Target: DUF5606 domain-containing protein

Target sequence: MNLEKILAISGKPGLYVLKVQTRTGFVAESLTDGKKITVNLKSNVSLLSEISIYTYEGEKPLTEVMQRIATKENKGQAISHKEDNATLLAYFKEILPEYDEERVYPSDIKKVLNWYNTLQAKGLVTDLAPAAVEAAEEAPVAEEKPKKAPAAKKAKAKKEE

Starting binder sequence: NNEGRLLSEEEFGKFMIAVYDLPGMESEANQRAFIRFMDAVFERGMTRREAREFMRRFKGLPSSERRAFAEEYAAMLERDIEEMRNQ

Co-folded model of the target and the binder:
């Protein structure tokens, strides 16, 4: 899951892609309309890759939470961030049962869902899907027979299961 | 007619985007030159006249020559900055 260049900028709607960073600011490109803006480094900017969600078991990276949404929705749209609070809370409980209900508010859930749906609409969710799960599903079907491959060959494939 | 005035914050941002958007600025080497140049512009300052003349010359260059021009200009600005520090 790679959100390393995705930004949320306080006071500006939508998400941005970091294009270049200078000592005093950066150029970002809107995912919504493709327009570029400049942003002062002292602005309230959040890299999505650095965001975590509170849980009763510690903090969970937003990337992992988004992977769970993608898995549940088969890389499709999540519920609208405009749903009522009860719906949002129930949905999020299903995604992240361990979330800290005293520290995560409906407004936080709205942000997460809006961000997910923005990324999904731009085709970026395909990079969020858990690859290990998909590989596991295909690997068991293949059931790699231990071949009597020549011992001199690097039989690394047999080792990496 | 205030061409001697330093770029405002808004004008500086538009200038930065205009430079960044020119073809060839995506490469790592060109991005390093871009960053060096824009840092120098910010610290030394740049007048509206200087920015207009820079863009005229910069846009007129083949994309293969733009990095070297930006580096040369940045070096000039960096010398100015050093002189400003030494009084």

All structures and binding changes here are computed predictions, not measurements.

## Mutant 1

Binder Met38, in helix 2, only grazes target Thr22. What does Met38→Asn do?

Prediction: It is strongly deleterious, leaving no reliable binding pose. A short polar amide may suit this spot less well than a long hydrophobic chain.

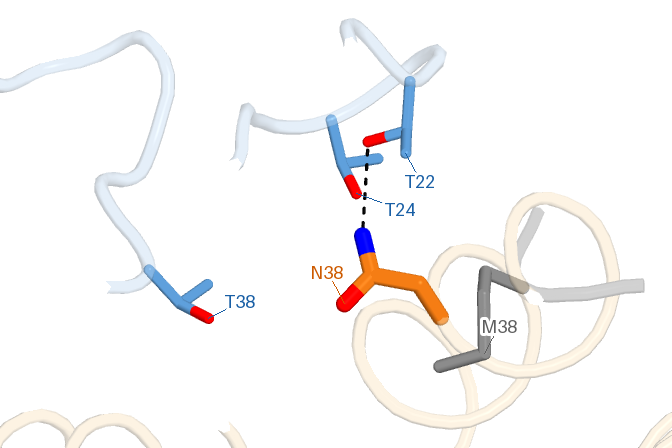
Met38→Asn near target Thr22, Thr24 and Thr38, with the old side chain gray, the new one orange and target residues blue. Only one of the repeated predictions is pictured each time, with dashes for its possible hydrogen bonds; some don't hold up in repeat predictions, and the text doesn't count them.

## Mutant 2

In binder helix 1, Gly13 brushes target Thr38, Met16 contacts Val27 and Thr38, and Ile17 rests on Lys36, Ile37 and Thr38. How does Gly13→Ala + Met16→Phe + Ile17→Val fare?

Prediction: It scores far below the starting design, and its placement is uncertain. Added bulk at 13 and 16 or lost reach at 17 could spoil the fit.

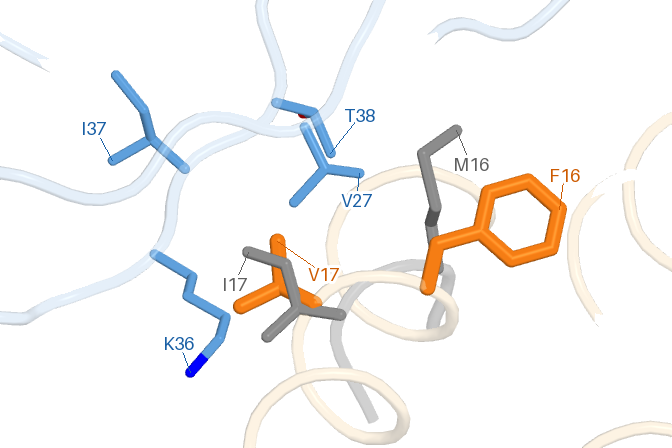
Ile17→Val and Met16→Phe with target Val27, Lys36, Ile37 and Thr38.

## Mutant 3

Binder Met16 meets target Val27 and Thr38, while Phe34 and Ile35 share Val20, and Ile35 also reaches Thr22. What follows from Met16→Leu + Phe34→Glu + Ile35→Leu?

Prediction: The modelled interface deteriorates sharply, with no dependable pose. A charge replacing the ring against Val20 is a plausible cause, though not isolated.

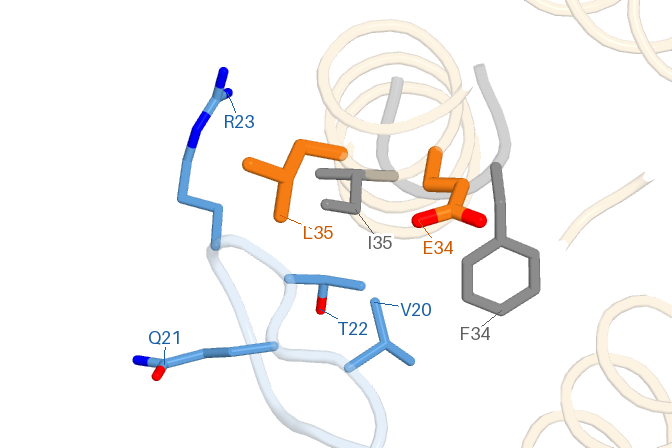
Ile35→Leu and Phe34→Glu, overlaid on the earlier pose, with target Val20, Thr22 and Arg23.

## Mutant 4

Binder Gly13 lightly touches target Thr38. What is the effect of Gly13→Tyr?

Prediction: The mutant scores far lower and cannot be docked with confidence. The helix probably lies too close to the target here to admit a ring.

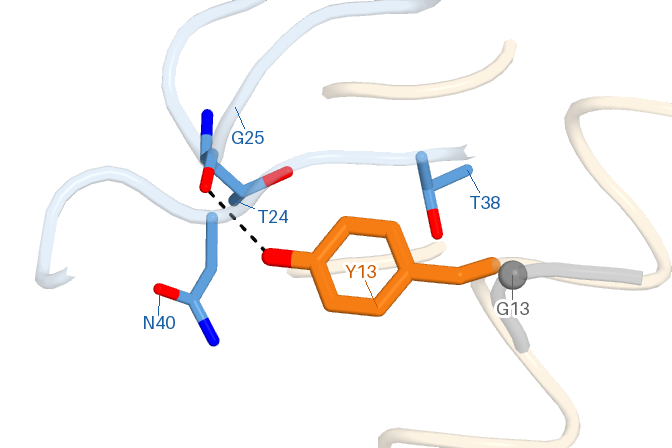
Gly13→Tyr with target Gly25, Thr38 and Asn40.

## Mutant 5

Binder Asp21 lies against target Lys36 and forms a salt bridge with it. How does Asp21→Val compare?

Prediction: It is highly deleterious, and the pose becomes unreliable. Valine cannot pair with lysine's positive charge, which suggests that the bridge helps position helix 1.

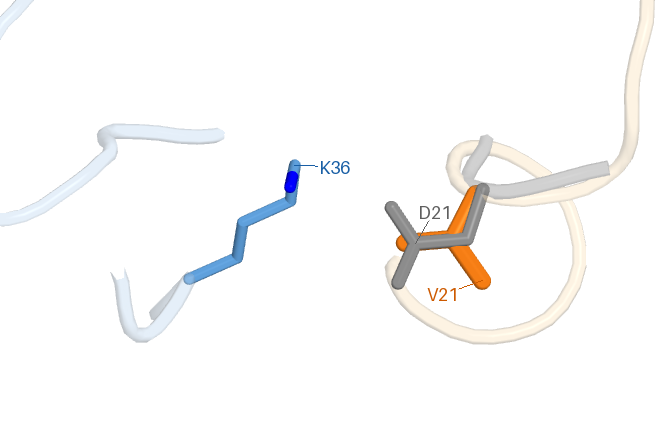
Asp21→Val with target Lys36.

## Mutant 6

Binder Glu9 skims target Asn40, Phe34 contacts Val20, and Asp39 holds Arg23 through a salt bridge and a hydrogen bond to its backbone. What about Glu9→Lys + Phe34→Met + Asp39→Phe?

Prediction: This scores far below the starting design, without a trustworthy pose. Phenylalanine can make neither of Asp39's polar bonds, although the other substitutions may contribute.

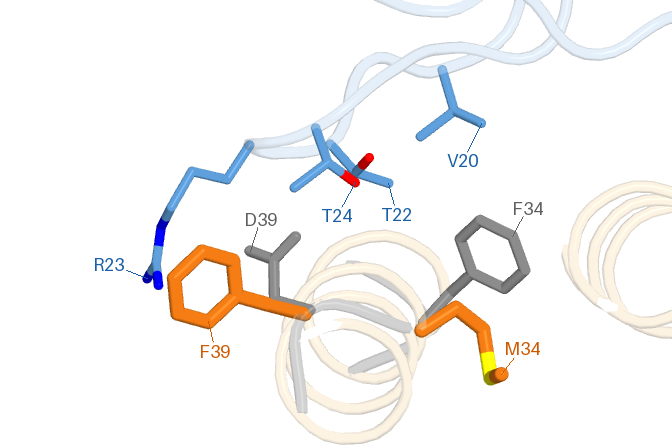
Asp39→Phe and Phe34→Met, overlaid on the earlier pose, with target Val20, Thr22 and Arg23.

## Mutant 7

Binder Ile35 contacts target Val20 and Thr22, Asp39 pairs with Arg23, and Glu43 grazes that arginine. How does Ile35→Thr + Asp39→Arg + Glu43→Gln fare?

Prediction: The modelled interface deteriorates badly, and no clear arrangement emerges. Trading two acids for a base and an amide may repel Arg23, while threonine offers less hydrophobic surface.

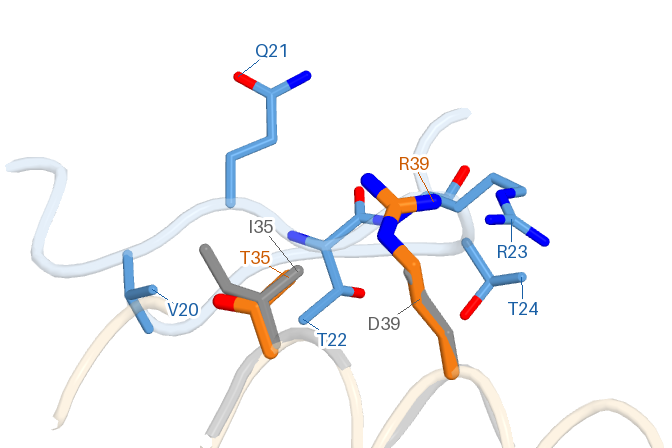
Asp39→Arg and Ile35→Thr, overlaid on the earlier pose, with target Val20, Thr22 and Arg23.

## Mutant 8

Binder Pro23, at the end of helix 1, has no persistent target contact. What does Pro23→Leu do?

Prediction: It is strongly beneficial and becomes the current lead. Leu23 also stays clear of the target, but binder Ile17, Tyr20 and Phe34 gain contact with target Val27. Binder Met16 leaves Val27 and Thr38, and Asp21 keeps its salt bridge to Lys36 but no longer packs against it. Removing proline's backbone constraint may let the helices settle differently.

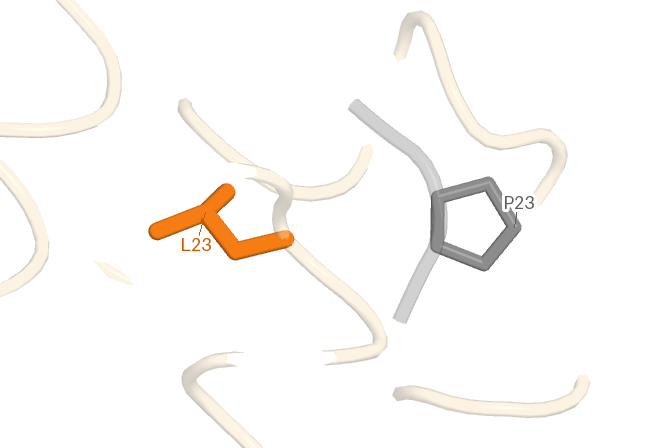
Pro23→Leu, with the old binder overlaid on the new pose and no target residue near enough to draw.

## Mutant 9

Binder Gln31, in helix 2, makes no lasting target contact. What follows from Gln31→Glu?

Prediction: The substitution is neutral and is not kept. Glu31 now touches target Val20, but an acid against a hydrophobic side chain probably adds little.

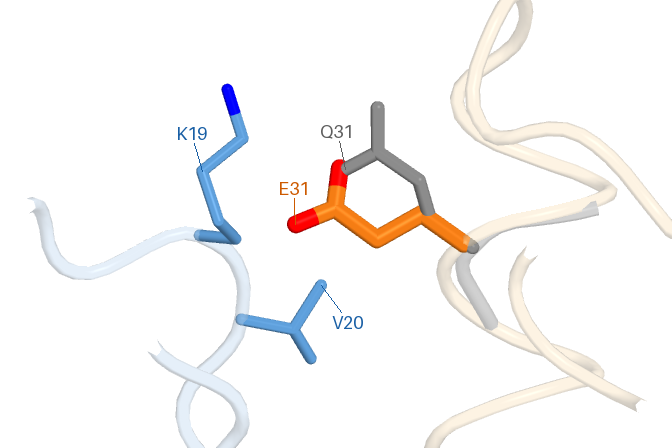
Gln31→Glu with target Lys19 and Val20.

## Mutant 10

In the current lead, Glu9 hydrogen-bonds to target Asn40, Ile35 contacts Val20 and Thr22, and Phe42 covers Thr24. How does Glu9→Phe + Ile35→Thr + Phe42→Ala compare?

Prediction: It scores far lower, with an unresolved pose. Losing the hydrogen bond and shrinking two hydrophobic side chains could each be responsible.

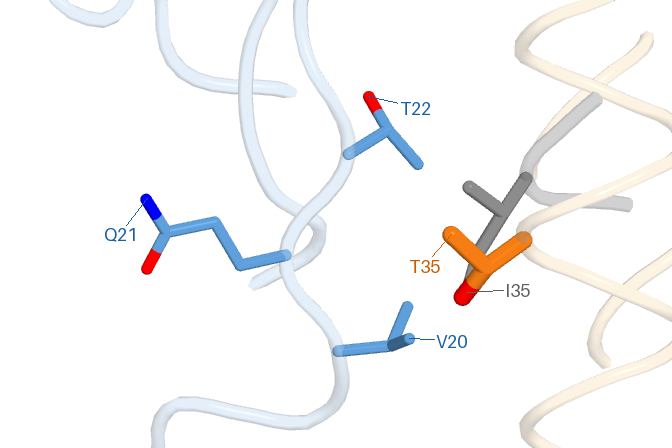
Ile35→Thr with target Val20, Gln21 and Thr22.

## Mutant 11

Binder Met38 now rests on target Thr22, Gly25 and Thr38, while Gln31 and helix 3's Lys59 lack steady contacts. What about Gln31→Glu + Met38→Tyr + Lys59→Arg?

Prediction: The modelled interface improves, and all three substitutions pass into the current lead. Tyr38 keeps methionine's partners, Glu31 reaches target Val20, and Arg59 makes no steady contact. A flat ring may fit well over Gly25, which has no side chain. Glu31 alone was neutral, so tyrosine is a plausible source of the gain, but it is not isolated.

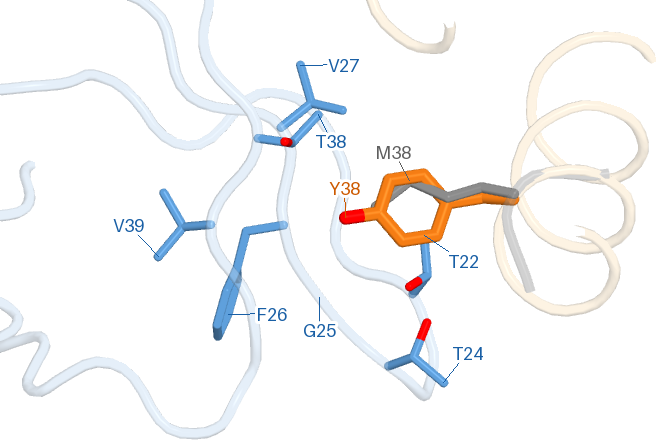
Met38→Tyr with target Thr22, Gly25 and Thr38.

## Mutant 12

Binder Glu31 touches target Val20, and Tyr38 covers Thr22, Gly25 and Thr38. Binder Asp39 now hydrogen-bonds to Thr22, Thr24 and the backbone of Arg23 and Thr24. How does Glu31→Asn + Tyr38→His + Asp39→Arg fare?

Prediction: It is severely deleterious, with no credible pose. Arginine cannot replace aspartate as a hydrogen-bond acceptor at this target loop, and the smaller ring at 38 may compound the loss.

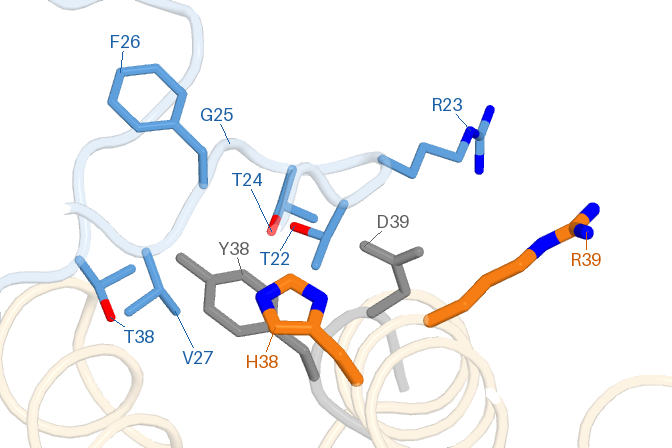
Tyr38→His and Asp39→Arg with target Thr22, Arg23, Thr24 and Gly25.

## Mutant 13

Binder Tyr38 spans target Thr22, Gly25 and Thr38. What does Tyr38→Leu do?

Prediction: The mutant falls far below the current lead. Leu38 only brushes Thr22. Binder Ile17 and Phe34 lose target Val27 and Met25 loses Val20, while Met16 regains Val27 and Thr38. Hydrophobicity alone seems insufficient, since branched leucine lacks the reach of tyrosine or methionine.

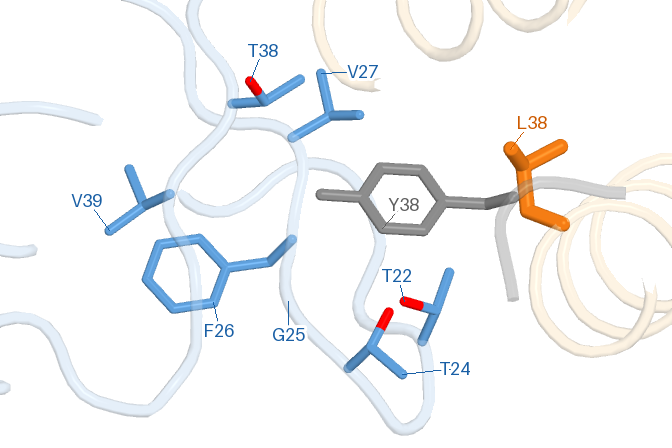
Tyr38→Leu with target Thr22, Gly25, Val27 and Thr38.

## Mutant 14

Binder Phe12 grazes target Thr38, Glu31 meets Val20, and Tyr38 contacts Thr22, Gly25 and Thr38. What follows from Phe12→Gln + Glu31→Gln + Tyr38→Leu?

Prediction: The modelled interface deteriorates greatly. Neither glutamine keeps a steady contact, Leu38 retains only Thr22, and binder Glu9 loses its hydrogen bond to target Asn40. Leu38 alone was strongly deleterious, so it may explain much of this.

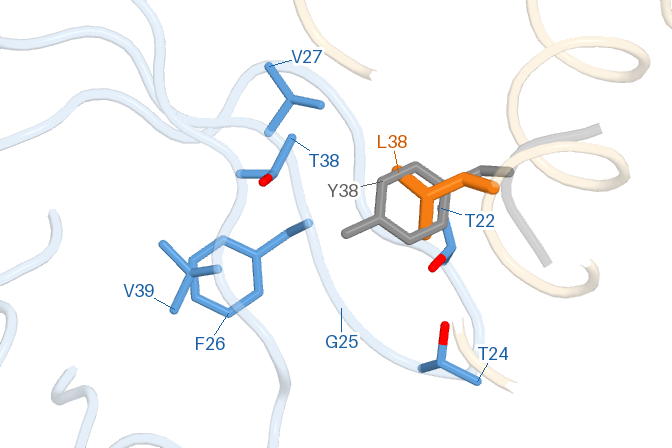
Tyr38→Leu with target Thr22, Gly25 and Thr38.

## Mutant 15

Binder Ile17 lies on target Val27, Lys36, Ile37 and Thr38, Asp39 bonds to the Thr22–Thr24 loop, and Phe42 contacts Thr24. How does Ile17→Thr + Asp39→Tyr + Phe42→Tyr compare?

Prediction: It scores far below the current lead and has no settled pose. Threonine probably weakens the packing on the strands, and tyrosine is unlikely to reproduce aspartate's compact hydrogen bonding.

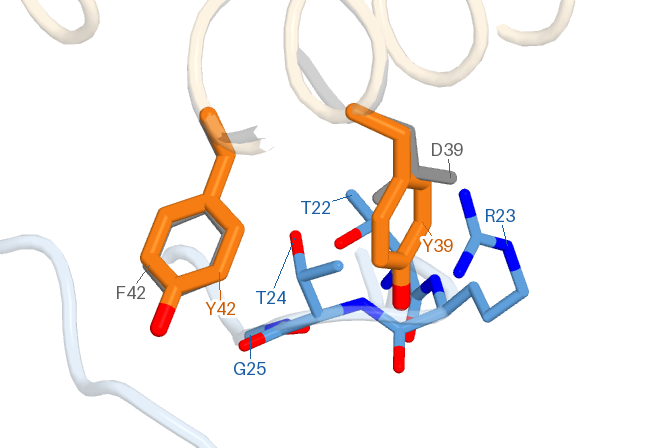
Asp39→Tyr and Phe42→Tyr, overlaid on the earlier pose, with target Thr22, Arg23 and Thr24.

## Mutant 16

Binder Tyr38 sits against target Thr22, Gly25 and Thr38. What is the effect of Tyr38→Gln?

Prediction: It is strongly deleterious. Gln38 touches and hydrogen-bonds to Thr22, and the backbone of binder Gly13 gains a hydrogen bond to target Thr38. However, position 38 loses Gly25 and Thr38, binder Ile17 loses Thr38, and Met25 loses Val20. The new bonds apparently cannot repay the lost packing.

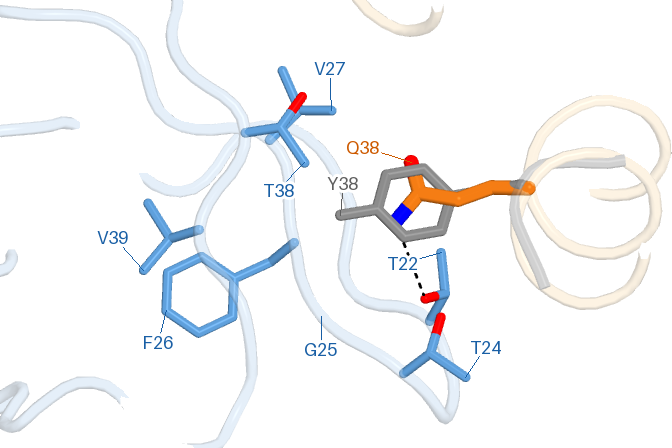
Tyr38→Gln with target Thr22, Gly25 and Thr38.

## Mutant 17

Binder Asp21 pairs with target Lys36, Asp39 bonds to the Thr22–Thr24 loop, and Phe42 rests on Thr24. What about Asp21→Ser + Asp39→Tyr + Phe42→Leu?

Prediction: The mutant scores far lower, and its position on the target is doubtful. Removing both aspartates probably costs a polar anchor on each helix, though the individual effects cannot be separated.

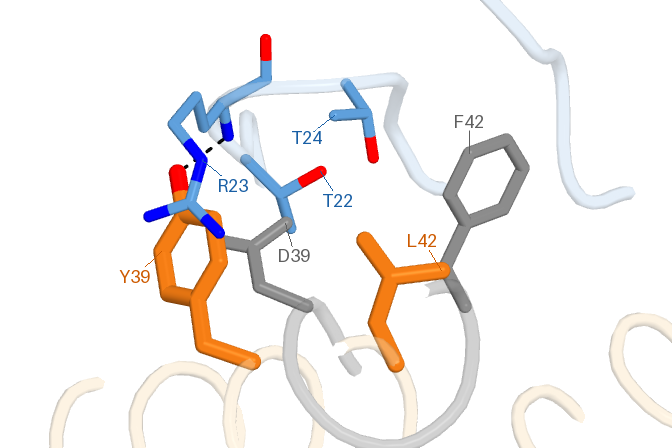
Asp39→Tyr and Phe42→Leu with target Thr22, Arg23 and Thr24.

## What the predictions favor

The best design is mutant 11, carrying Pro23→Leu + Gln31→Glu + Met38→Tyr + Lys59→Arg. It scores far above the starting design, with a confidently modelled interface.

Final binder sequence: NNEGRLLSEEEFGKFMIAVYDLLGMESEANERAFIRFYDAVFERGMTRREAREFMRRFRGLPSSERRAFAEEYAAMLERDIEEMRNQ

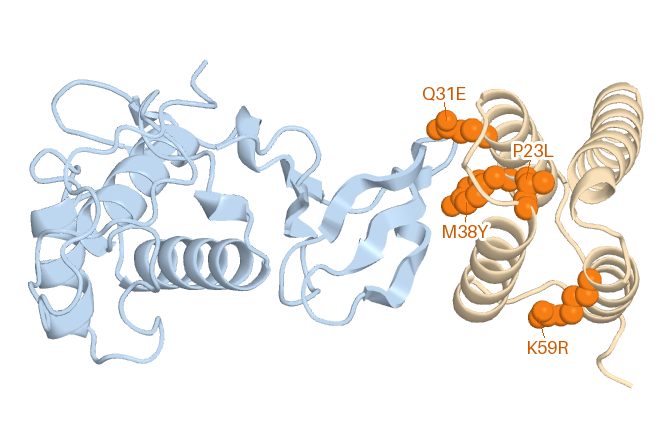
The final complex, with the target pale blue, the binder pale orange and side chains that differ from the start as orange spheres.

The predictions favor hydrophobic cover for the target's strands, with binder Ile17, Tyr20 and Phe34 around target Val27, and Tyr20, Met25, Phe34 and Ile35 on Val20. Binder position 38 appears to need a long or broad, largely nonpolar side chain spanning target Thr22, Gly25 and Thr38. Tyrosine and methionine serve, whereas leucine, asparagine and glutamine score poorly. Away from the contacts, leucine is favored over proline at binder position 23.

Acidic side chains supply the polar contacts: binder Asp21 with target Lys36, Glu43 with Arg23, Glu9 with Asn40, and Asp39 with the Thr22–Thr24 loop, where Phe42 also packs. Of these positions, only Asp21 was changed alone, though every mutant lacking Asp39 scores far lower.

The predictions argue against a bulky residue at binder position 13, removing either aspartate, or trading broad packing at 38 for hydrogen bonds.